The starting design was a 64-residue minibinder whose two helices lay against a thioredoxin-like protein, mostly along one target helix and partly on nearby loops. All structures and binding effects described here were model predictions, and experiments might show something different.

Target sequence: MSYMLPHLHNGWQVDQAILSEEDRVLVIRFGHDWDPTCMKMDEVLYSIAEKVKNFTVIYLVDITEVPDFNKMYELYDPCTVMLFFRNKHIMIDLGTGNNNKINWPMEDKQEMIDVVETVYRGARKGRGLVVSPKDYSTKYRY

Starting binder sequence: SREEIERLEALLREAERLLRKIERRLERARREGDRSSERSYAEKVARLRMYAAMFEEMLRRARQ

The target offered two hydrophobic side chains, Trp12 and Leu19. The binder surrounded Trp12 with Leu11, Glu14, Ala15, Leu18, Tyr51 and Phe55, and covered Leu19 with Leu18, Ile22, Lys44 and Leu48. Two target acids supplied charge pairs: Asp15 with the binder's Lys44 and Arg47, and Glu22 with its Lys21 and Arg25. The binder's Tyr51 also hydrogen-bonded to the target's Asp15 and Gly11 backbone.

Each trial changed the incumbent, meaning the best design so far, and was compared with it. Changed residues always belonged to the binder.

## Trial 1: positions 14 and 22

With glutamate 14 changed to aspartate and isoleucine 22 to serine, the binder's predicted hold loosened. Asp14, on the first helix, still rested against the target's Trp12, but Ser22 only grazed the target's Leu19, which isoleucine had covered. Losing that hydrophobic cover was the likelier cost, and new hydrogen bonds from the binder's Lys44 and Tyr51 did not make up the difference. The starting design remained the incumbent.

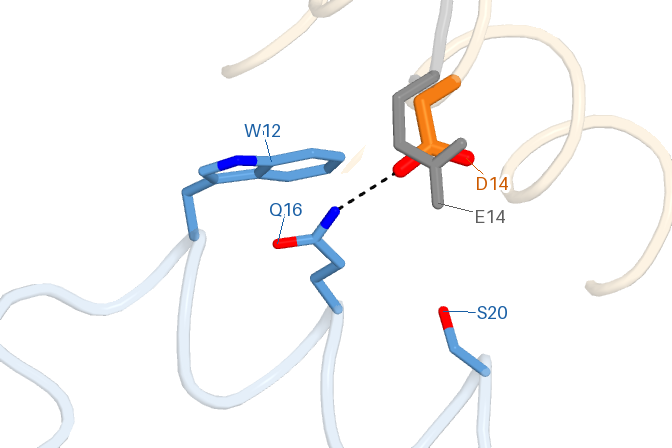
Glutamate 14 to aspartate near the target's Trp12, Gln16 and Ser20, with the old side chain gray, the new one orange and target residues blue. Each close-up shows one of several predicted models, with close polar atoms joined by dashes; the text counts only contacts that most of the models share.

## Trial 2: positions 15 and 55

Changing alanine 15 to valine and phenylalanine 55 to leucine was predicted to weaken binding greatly. Both original residues had met the target's Trp12, one from each helix, and the variant could not be placed reliably on the target. Branched valine may have crowded the indole, or leucine may have been a poor substitute for an aromatic ring. Neither change was kept.

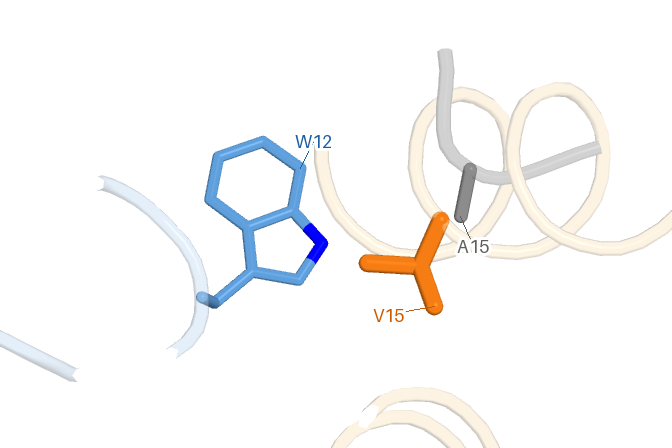
Alanine 15 to valine beside the target's Trp12.

## Trial 3: positions 40, 41 and 55

When serine 40 became isoleucine and both tyrosine 41 and phenylalanine 55 became tryptophan, computed binding fell sharply. On the second helix, Ser40 had brushed the target's Asn87, Tyr41 had leaned on it, and Phe55 had met Trp12. No dependable arrangement emerged for the variant, which was dropped. All three side chains grew, so crowding was plausible, though its location was unknown.

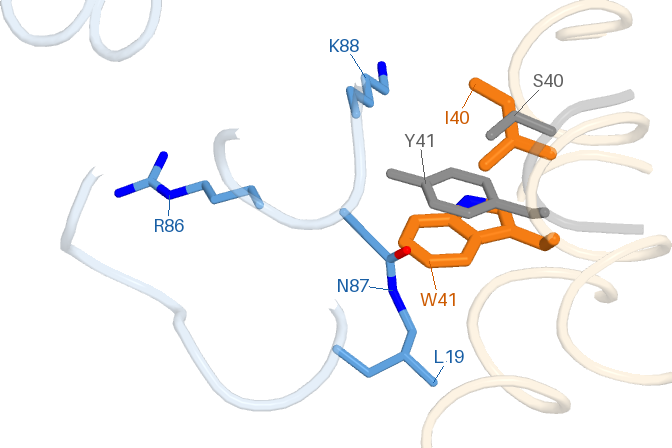
Tyrosine 41 to tryptophan and serine 40 to isoleucine, with the target's Leu19, Arg86, Asn87 and Lys88.

## Trial 4: positions 18 and 47

Applied to the incumbent, leucine 18 to serine and arginine 47 to tryptophan strongly disfavored predicted binding. Leu18 had spanned the target's Trp12, Gln16 and Leu19, while Arg47 had paired with its Asp15. Serine offered little hydrophobic surface and tryptophan no charge, and either loss could explain why the variant's position became uncertain. The incumbent stayed.

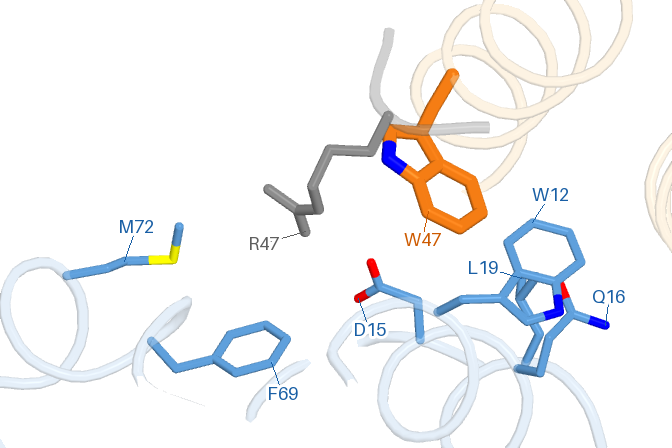
Arginine 47 to tryptophan, with target residues including Asp15, Phe69 and Met72.

## Trial 5: positions 25 and 51

With arginine 25 changed to aspartate and tyrosine 51 to arginine, the modelled grip was much weaker. The first change put an acid where a base had paired with the target's Glu22. The second removed the ring and hydroxyl that had engaged its Gly11, Trp12 and Asp15. The variant found no convincing fit and was discarded, with the two effects unseparated.

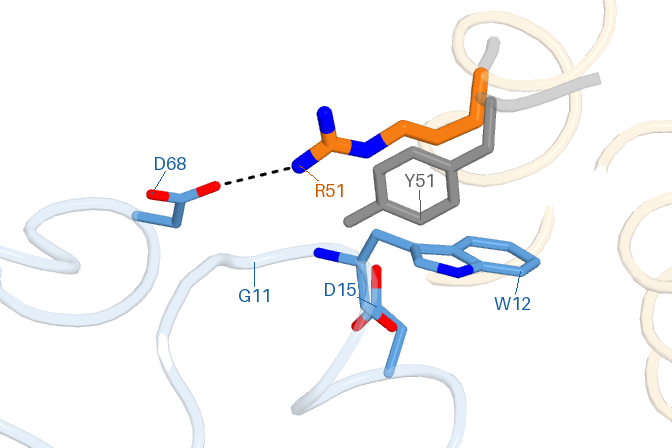
Tyrosine 51 to arginine, with the target's Gly11, Trp12, Asp15 and Asp68.

## Trial 6: position 2

Changing arginine 2 to glutamine was expected to leave binding about the same. This position, at the start of the first helix, made no lasting contact with the target in either form, so its charge apparently mattered little. Arg2 stayed.

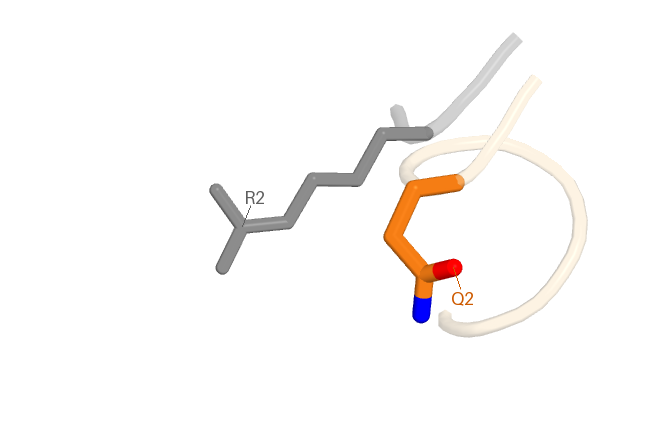
Arginine 2 to glutamine, with no target residue close enough to draw.

## Trial 7: position 64

When glutamine 64 became arginine, predicted binding stayed roughly flat. The residue sat at the binder's tail, and neither side chain engaged the target consistently, leaving the added charge without a partner. The change was not kept.

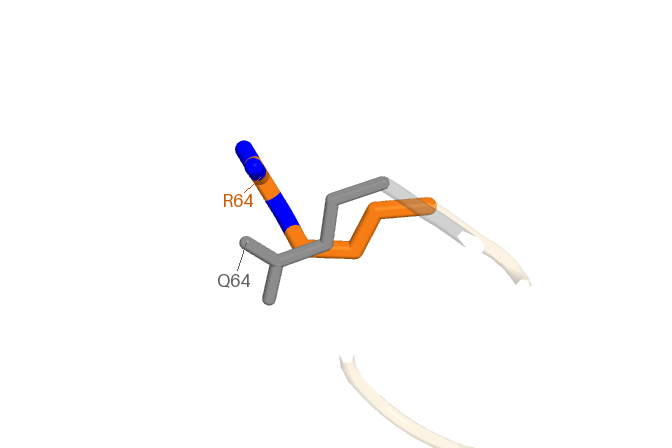
Glutamine 64 to arginine, with no target residue near enough to show.

## Trial 8: positions 11, 44 and 48

Together, leucine 11 to lysine, lysine 44 to alanine and leucine 48 to isoleucine disfavored computed binding. Lys11 scarcely reached the target's Trp12, against which leucine had rested. Ala44 still met the target's Leu19 but lost the salt bridge to Asp15 and the contact with Asn87, while Ile48 stayed on Leu19. The thinner contacts at 11 and 44 were the likelier causes, and the incumbent stood.

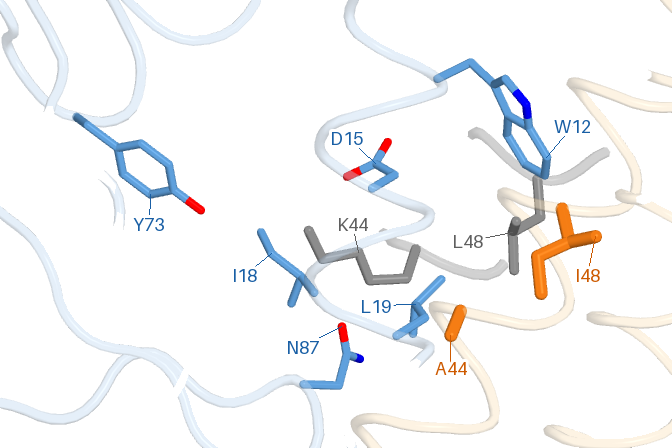
Lysine 44 to alanine and leucine 48 to isoleucine, with target residues including Asp15, Ile18, Leu19 and Asn87.

## Trial 9: positions 14, 44 and 58

With glutamate 14 changed to aspartate, lysine 44 to tryptophan and methionine 58 to glutamine, the predicted hold tightened. Trp44 gave up lysine's salt bridge but spread across the target's Asp15, Ile18 and Leu19 and hydrogen-bonded to its Asn87 backbone. An indole, with its broad face and NH donor, suited this partly hydrophobic, partly polar spot.

Asp14 only skimmed the target's Trp12 and Gln16, and position 58 stayed off the interface. Elsewhere, the binder's Arg25 gained a hydrogen bond to Asn87, while Leu11 and Tyr41 eased away from the target. Trp44 was a plausible source of the gain but was not tested alone. All three changes entered the new incumbent.

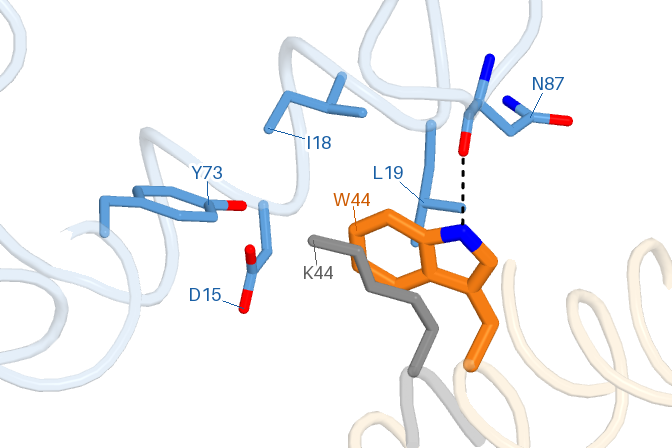
Lysine 44 to tryptophan, with the target's Asp15, Ile18, Leu19, Tyr73 and Asn87.

## Trial 10: position 51

Changing tyrosine 51 to glutamate was predicted to weaken binding severely. Tyrosine had lain against the target's Trp12 and hydrogen-bonded to its Gly11 backbone and Asp15, whereas the variant could not be positioned with any certainty. Glutamate lacked both ring and donor, and Asp15 probably repelled it. Tyr51 was retained.

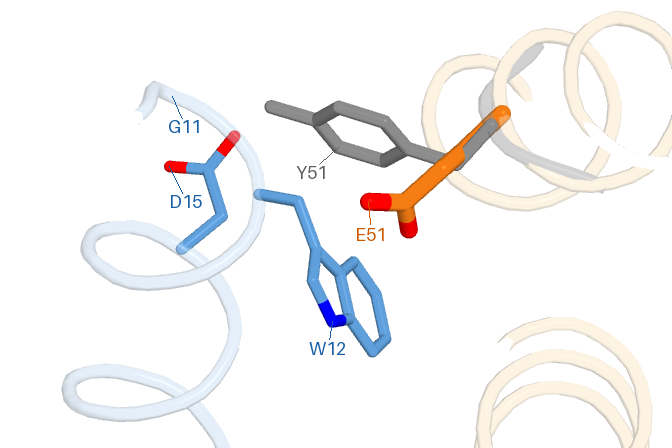
Tyrosine 51 to glutamate, laid onto the earlier design's pose, with the target's Gly11, Trp12 and Asp15.

## Trial 11: position 25

When arginine 25 became lysine, computed binding rose substantially. Both residues formed a salt bridge with the target's Glu22 and a hydrogen bond to its Asn87, so the contacts did not explain the gain. Lysine's compact charged tip may have fitted better between these loop residues. The variant became the incumbent.

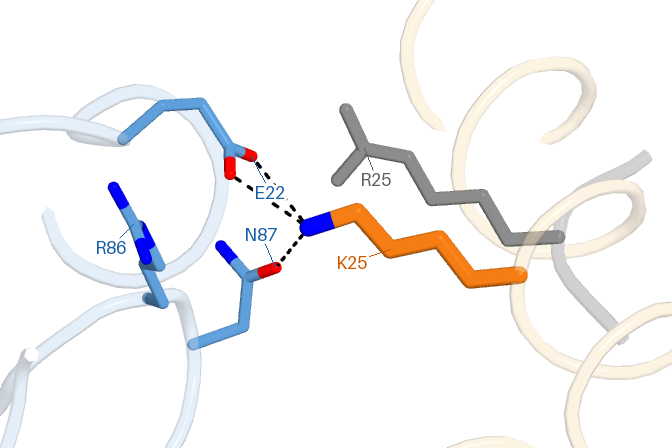
Arginine 25 to lysine, with the target's Glu22, Arg86 and Asn87.

## Trial 12: positions 41 and 59

Applied to the incumbent, tyrosine 41 to phenylalanine and leucine 59 to isoleucine were about neutral for predicted binding. Tyr41 had only brushed the target's loop from Arg86 to Lys88, and Phe41 did much the same, suggesting that the hydroxyl added little. Position 59 remained clear of the target. Neither change was adopted.

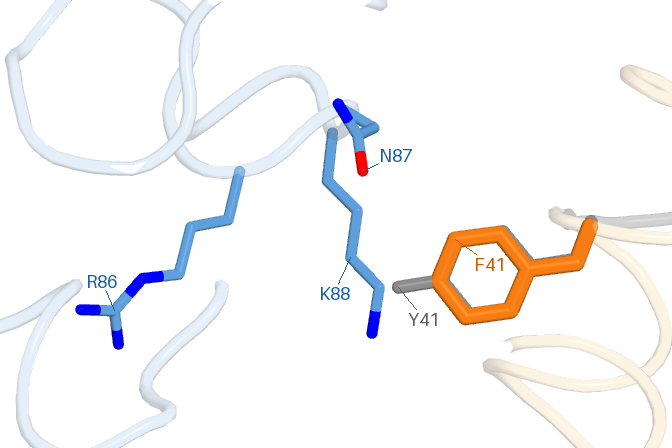
Tyrosine 41 to phenylalanine, with the target's Arg86, Asn87 and Lys88.

## Trial 13: position 51

With tyrosine 51 changed to leucine, the modelled hold loosened greatly. Leucine still met the target's Trp12 but lost the hydrogen bonds to Gly11 and Asp15. Added contacts from the binder's Ser40, Tyr41 and Arg47 did not compensate. Hydrophobic contact alone seemed insufficient here, and tyrosine stayed.

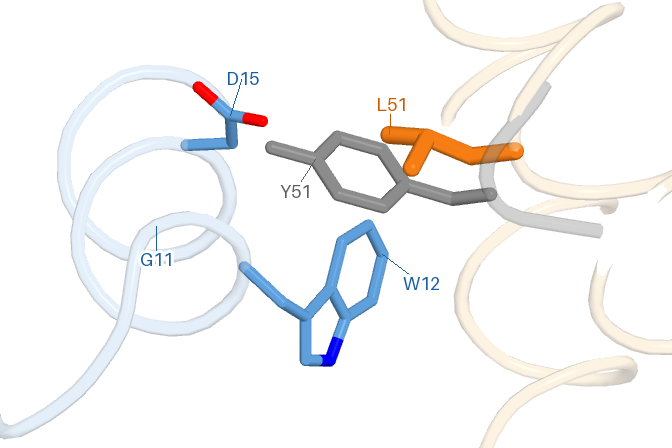
Tyrosine 51 to leucine, with the target's Gly11, Trp12 and Asp15.

## Trial 14: position 25

Changing lysine 25 to glutamine was expected to weaken binding. Neutral glutamine kept neither the salt bridge to the target's Glu22 nor the hydrogen bond to Asn87, and the binder's Ser37 also lost a hydrogen bond to the target's Lys88. Despite some closer packing elsewhere, this edge appeared to need a positive charge. Lys25 was retained.

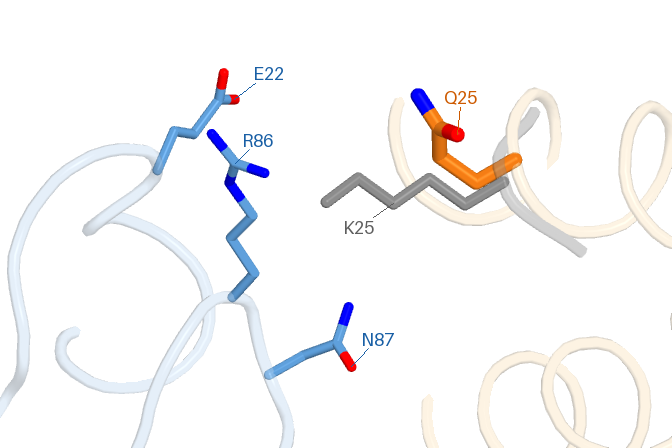
Lysine 25 to glutamine, with the target's Glu22, Arg86 and Asn87.

## Trial 15: positions 15, 18 and 47

When alanine 15 became glutamate, leucine 18 phenylalanine and arginine 47 leucine, predicted binding dropped steeply. The changes put a charge where alanine had met the target's Trp12, enlarged the residue over its Gln16 and Leu19, and removed the salt bridge to its Asp15. Any of these could have left the variant without a trustworthy placement, and none was kept.

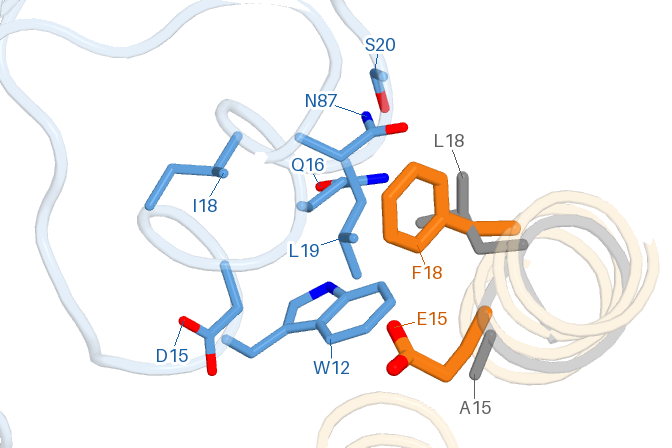
Leucine 18 to phenylalanine and alanine 15 to glutamate, laid onto the earlier design's pose, with target residues including Trp12, Gln16 and Leu19.

## Trial 16: positions 21, 37 and 51

Together, lysine 21 to arginine, serine 37 to threonine and tyrosine 51 to phenylalanine strongly disfavored computed binding. Arg21 preserved the bonds to the target's Glu22 and Leu19 backbone, and Thr37 the bond to its Lys88. Phe51 still met Trp12 but had no hydroxyl for Gly11 and Asp15. That loss was the likeliest cause, echoing leucine at this position, and new contacts between the binder's Tyr41 and the target's Asn87 did not offset it. The incumbent stood.

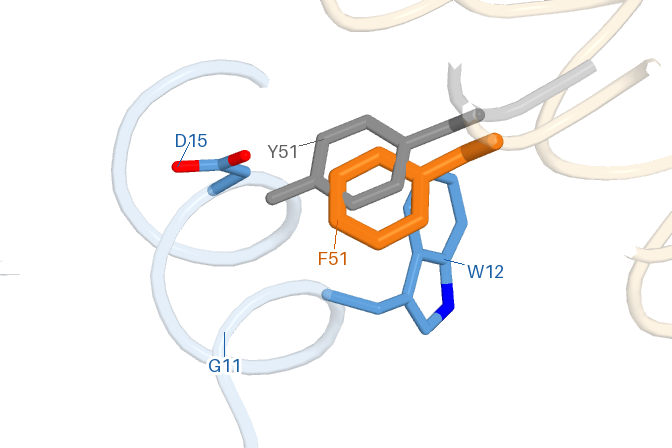
Tyrosine 51 to phenylalanine, with the target's Gly11, Trp12 and Asp15.

## Trial 17: positions 25 and 47

With lysine 25 changed to aspartate and arginine 47 to lysine, the predicted grip slackened. Lys47 kept the salt bridge to the target's Asp15, but Asp25 disengaged from Glu22 and Asn87. The binder's Lys21 and Ser37 also lost hydrogen bonds. As with glutamine, the missing positive charge at 25 probably mattered most, and both changes were dropped.

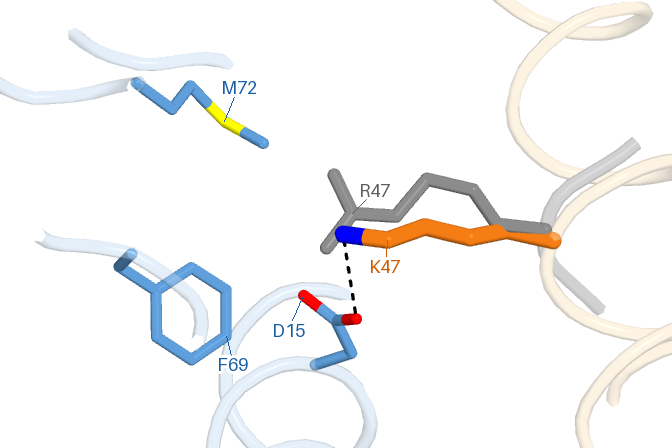
Arginine 47 to lysine, with the target's Asp15, Phe69 and Met72.

## Trial 18: positions 11 and 40

Changing leucine 11 to asparagine and serine 40 to valine was predicted to strengthen binding. Leu11 had by then been only grazing the target's Trp12, whereas Asn11 hydrogen-bonded to it, plausibly through the indole NH. Val40, like serine, just brushed the target's Asn87 and Lys88. The new bond offered the simplest explanation, though valine was not separately tested. Both changes were carried forward.

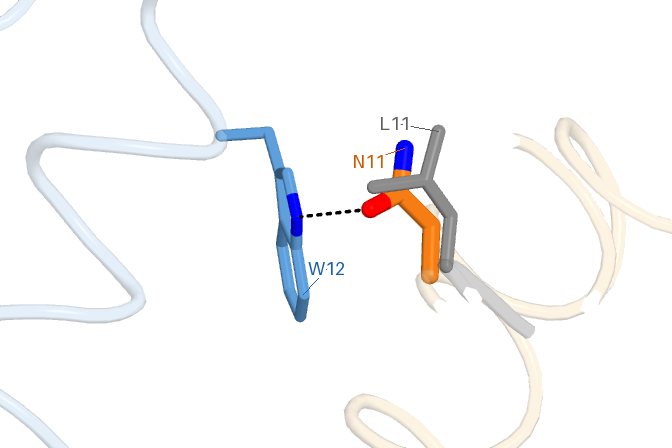
Leucine 11 to asparagine beside the target's Trp12.

## The best design and what the target wanted

The design from trial 18 was the best overall, with a confidently modelled interface and much stronger predicted binding than the start. It carried six changes: Asn11, Asp14, Lys25, Val40, Trp44 and Gln58.

Final binder sequence: SREEIERLEANLRDAERLLRKIERKLERARREGDRSSERVYAEWVARLRMYAAMFEEQLRRARQ

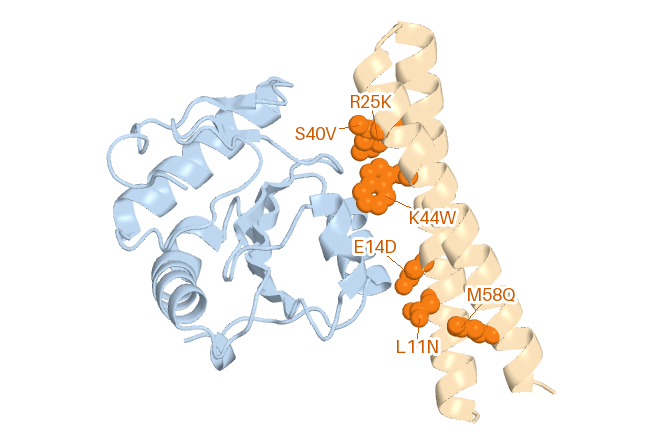
The whole final complex, with the target pale blue, the binder pale orange and side chains that differ from the start as orange spheres.

The predictions favored hydrophobic cover for the target's Trp12 and Leu19. Small Ala15 and aromatic Phe55 met Trp12, while Leu18, Ile22, Leu48 and the broad Trp44 met Leu19, although these positions were only ever changed in combination. Tyrosine at binder position 51 was the clearest preference, apparently because it joined a ring for Trp12 with a hydrogen-bond donor for Gly11 and Asp15.

Around this core, the predictions favored positive side chains facing the target's acids: position 47 toward Asp15, and positions 21 and 25 toward Glu22, with lysine clearly preferred at 25. Short polar residues completed the rim, with Asn11, Asp14 and Ser37 hydrogen-bonding to the target's Trp12, Gln16 and Lys88, respectively. The changes tried at the binder's ends and at 41 with 59 made little difference.

The things to avoid, by these predictions, were replacing Tyr51, removing the positive charge at 25 or 47, enlarging Ala15, swapping out Phe55, and shrinking the side chains that covered the target's Leu19.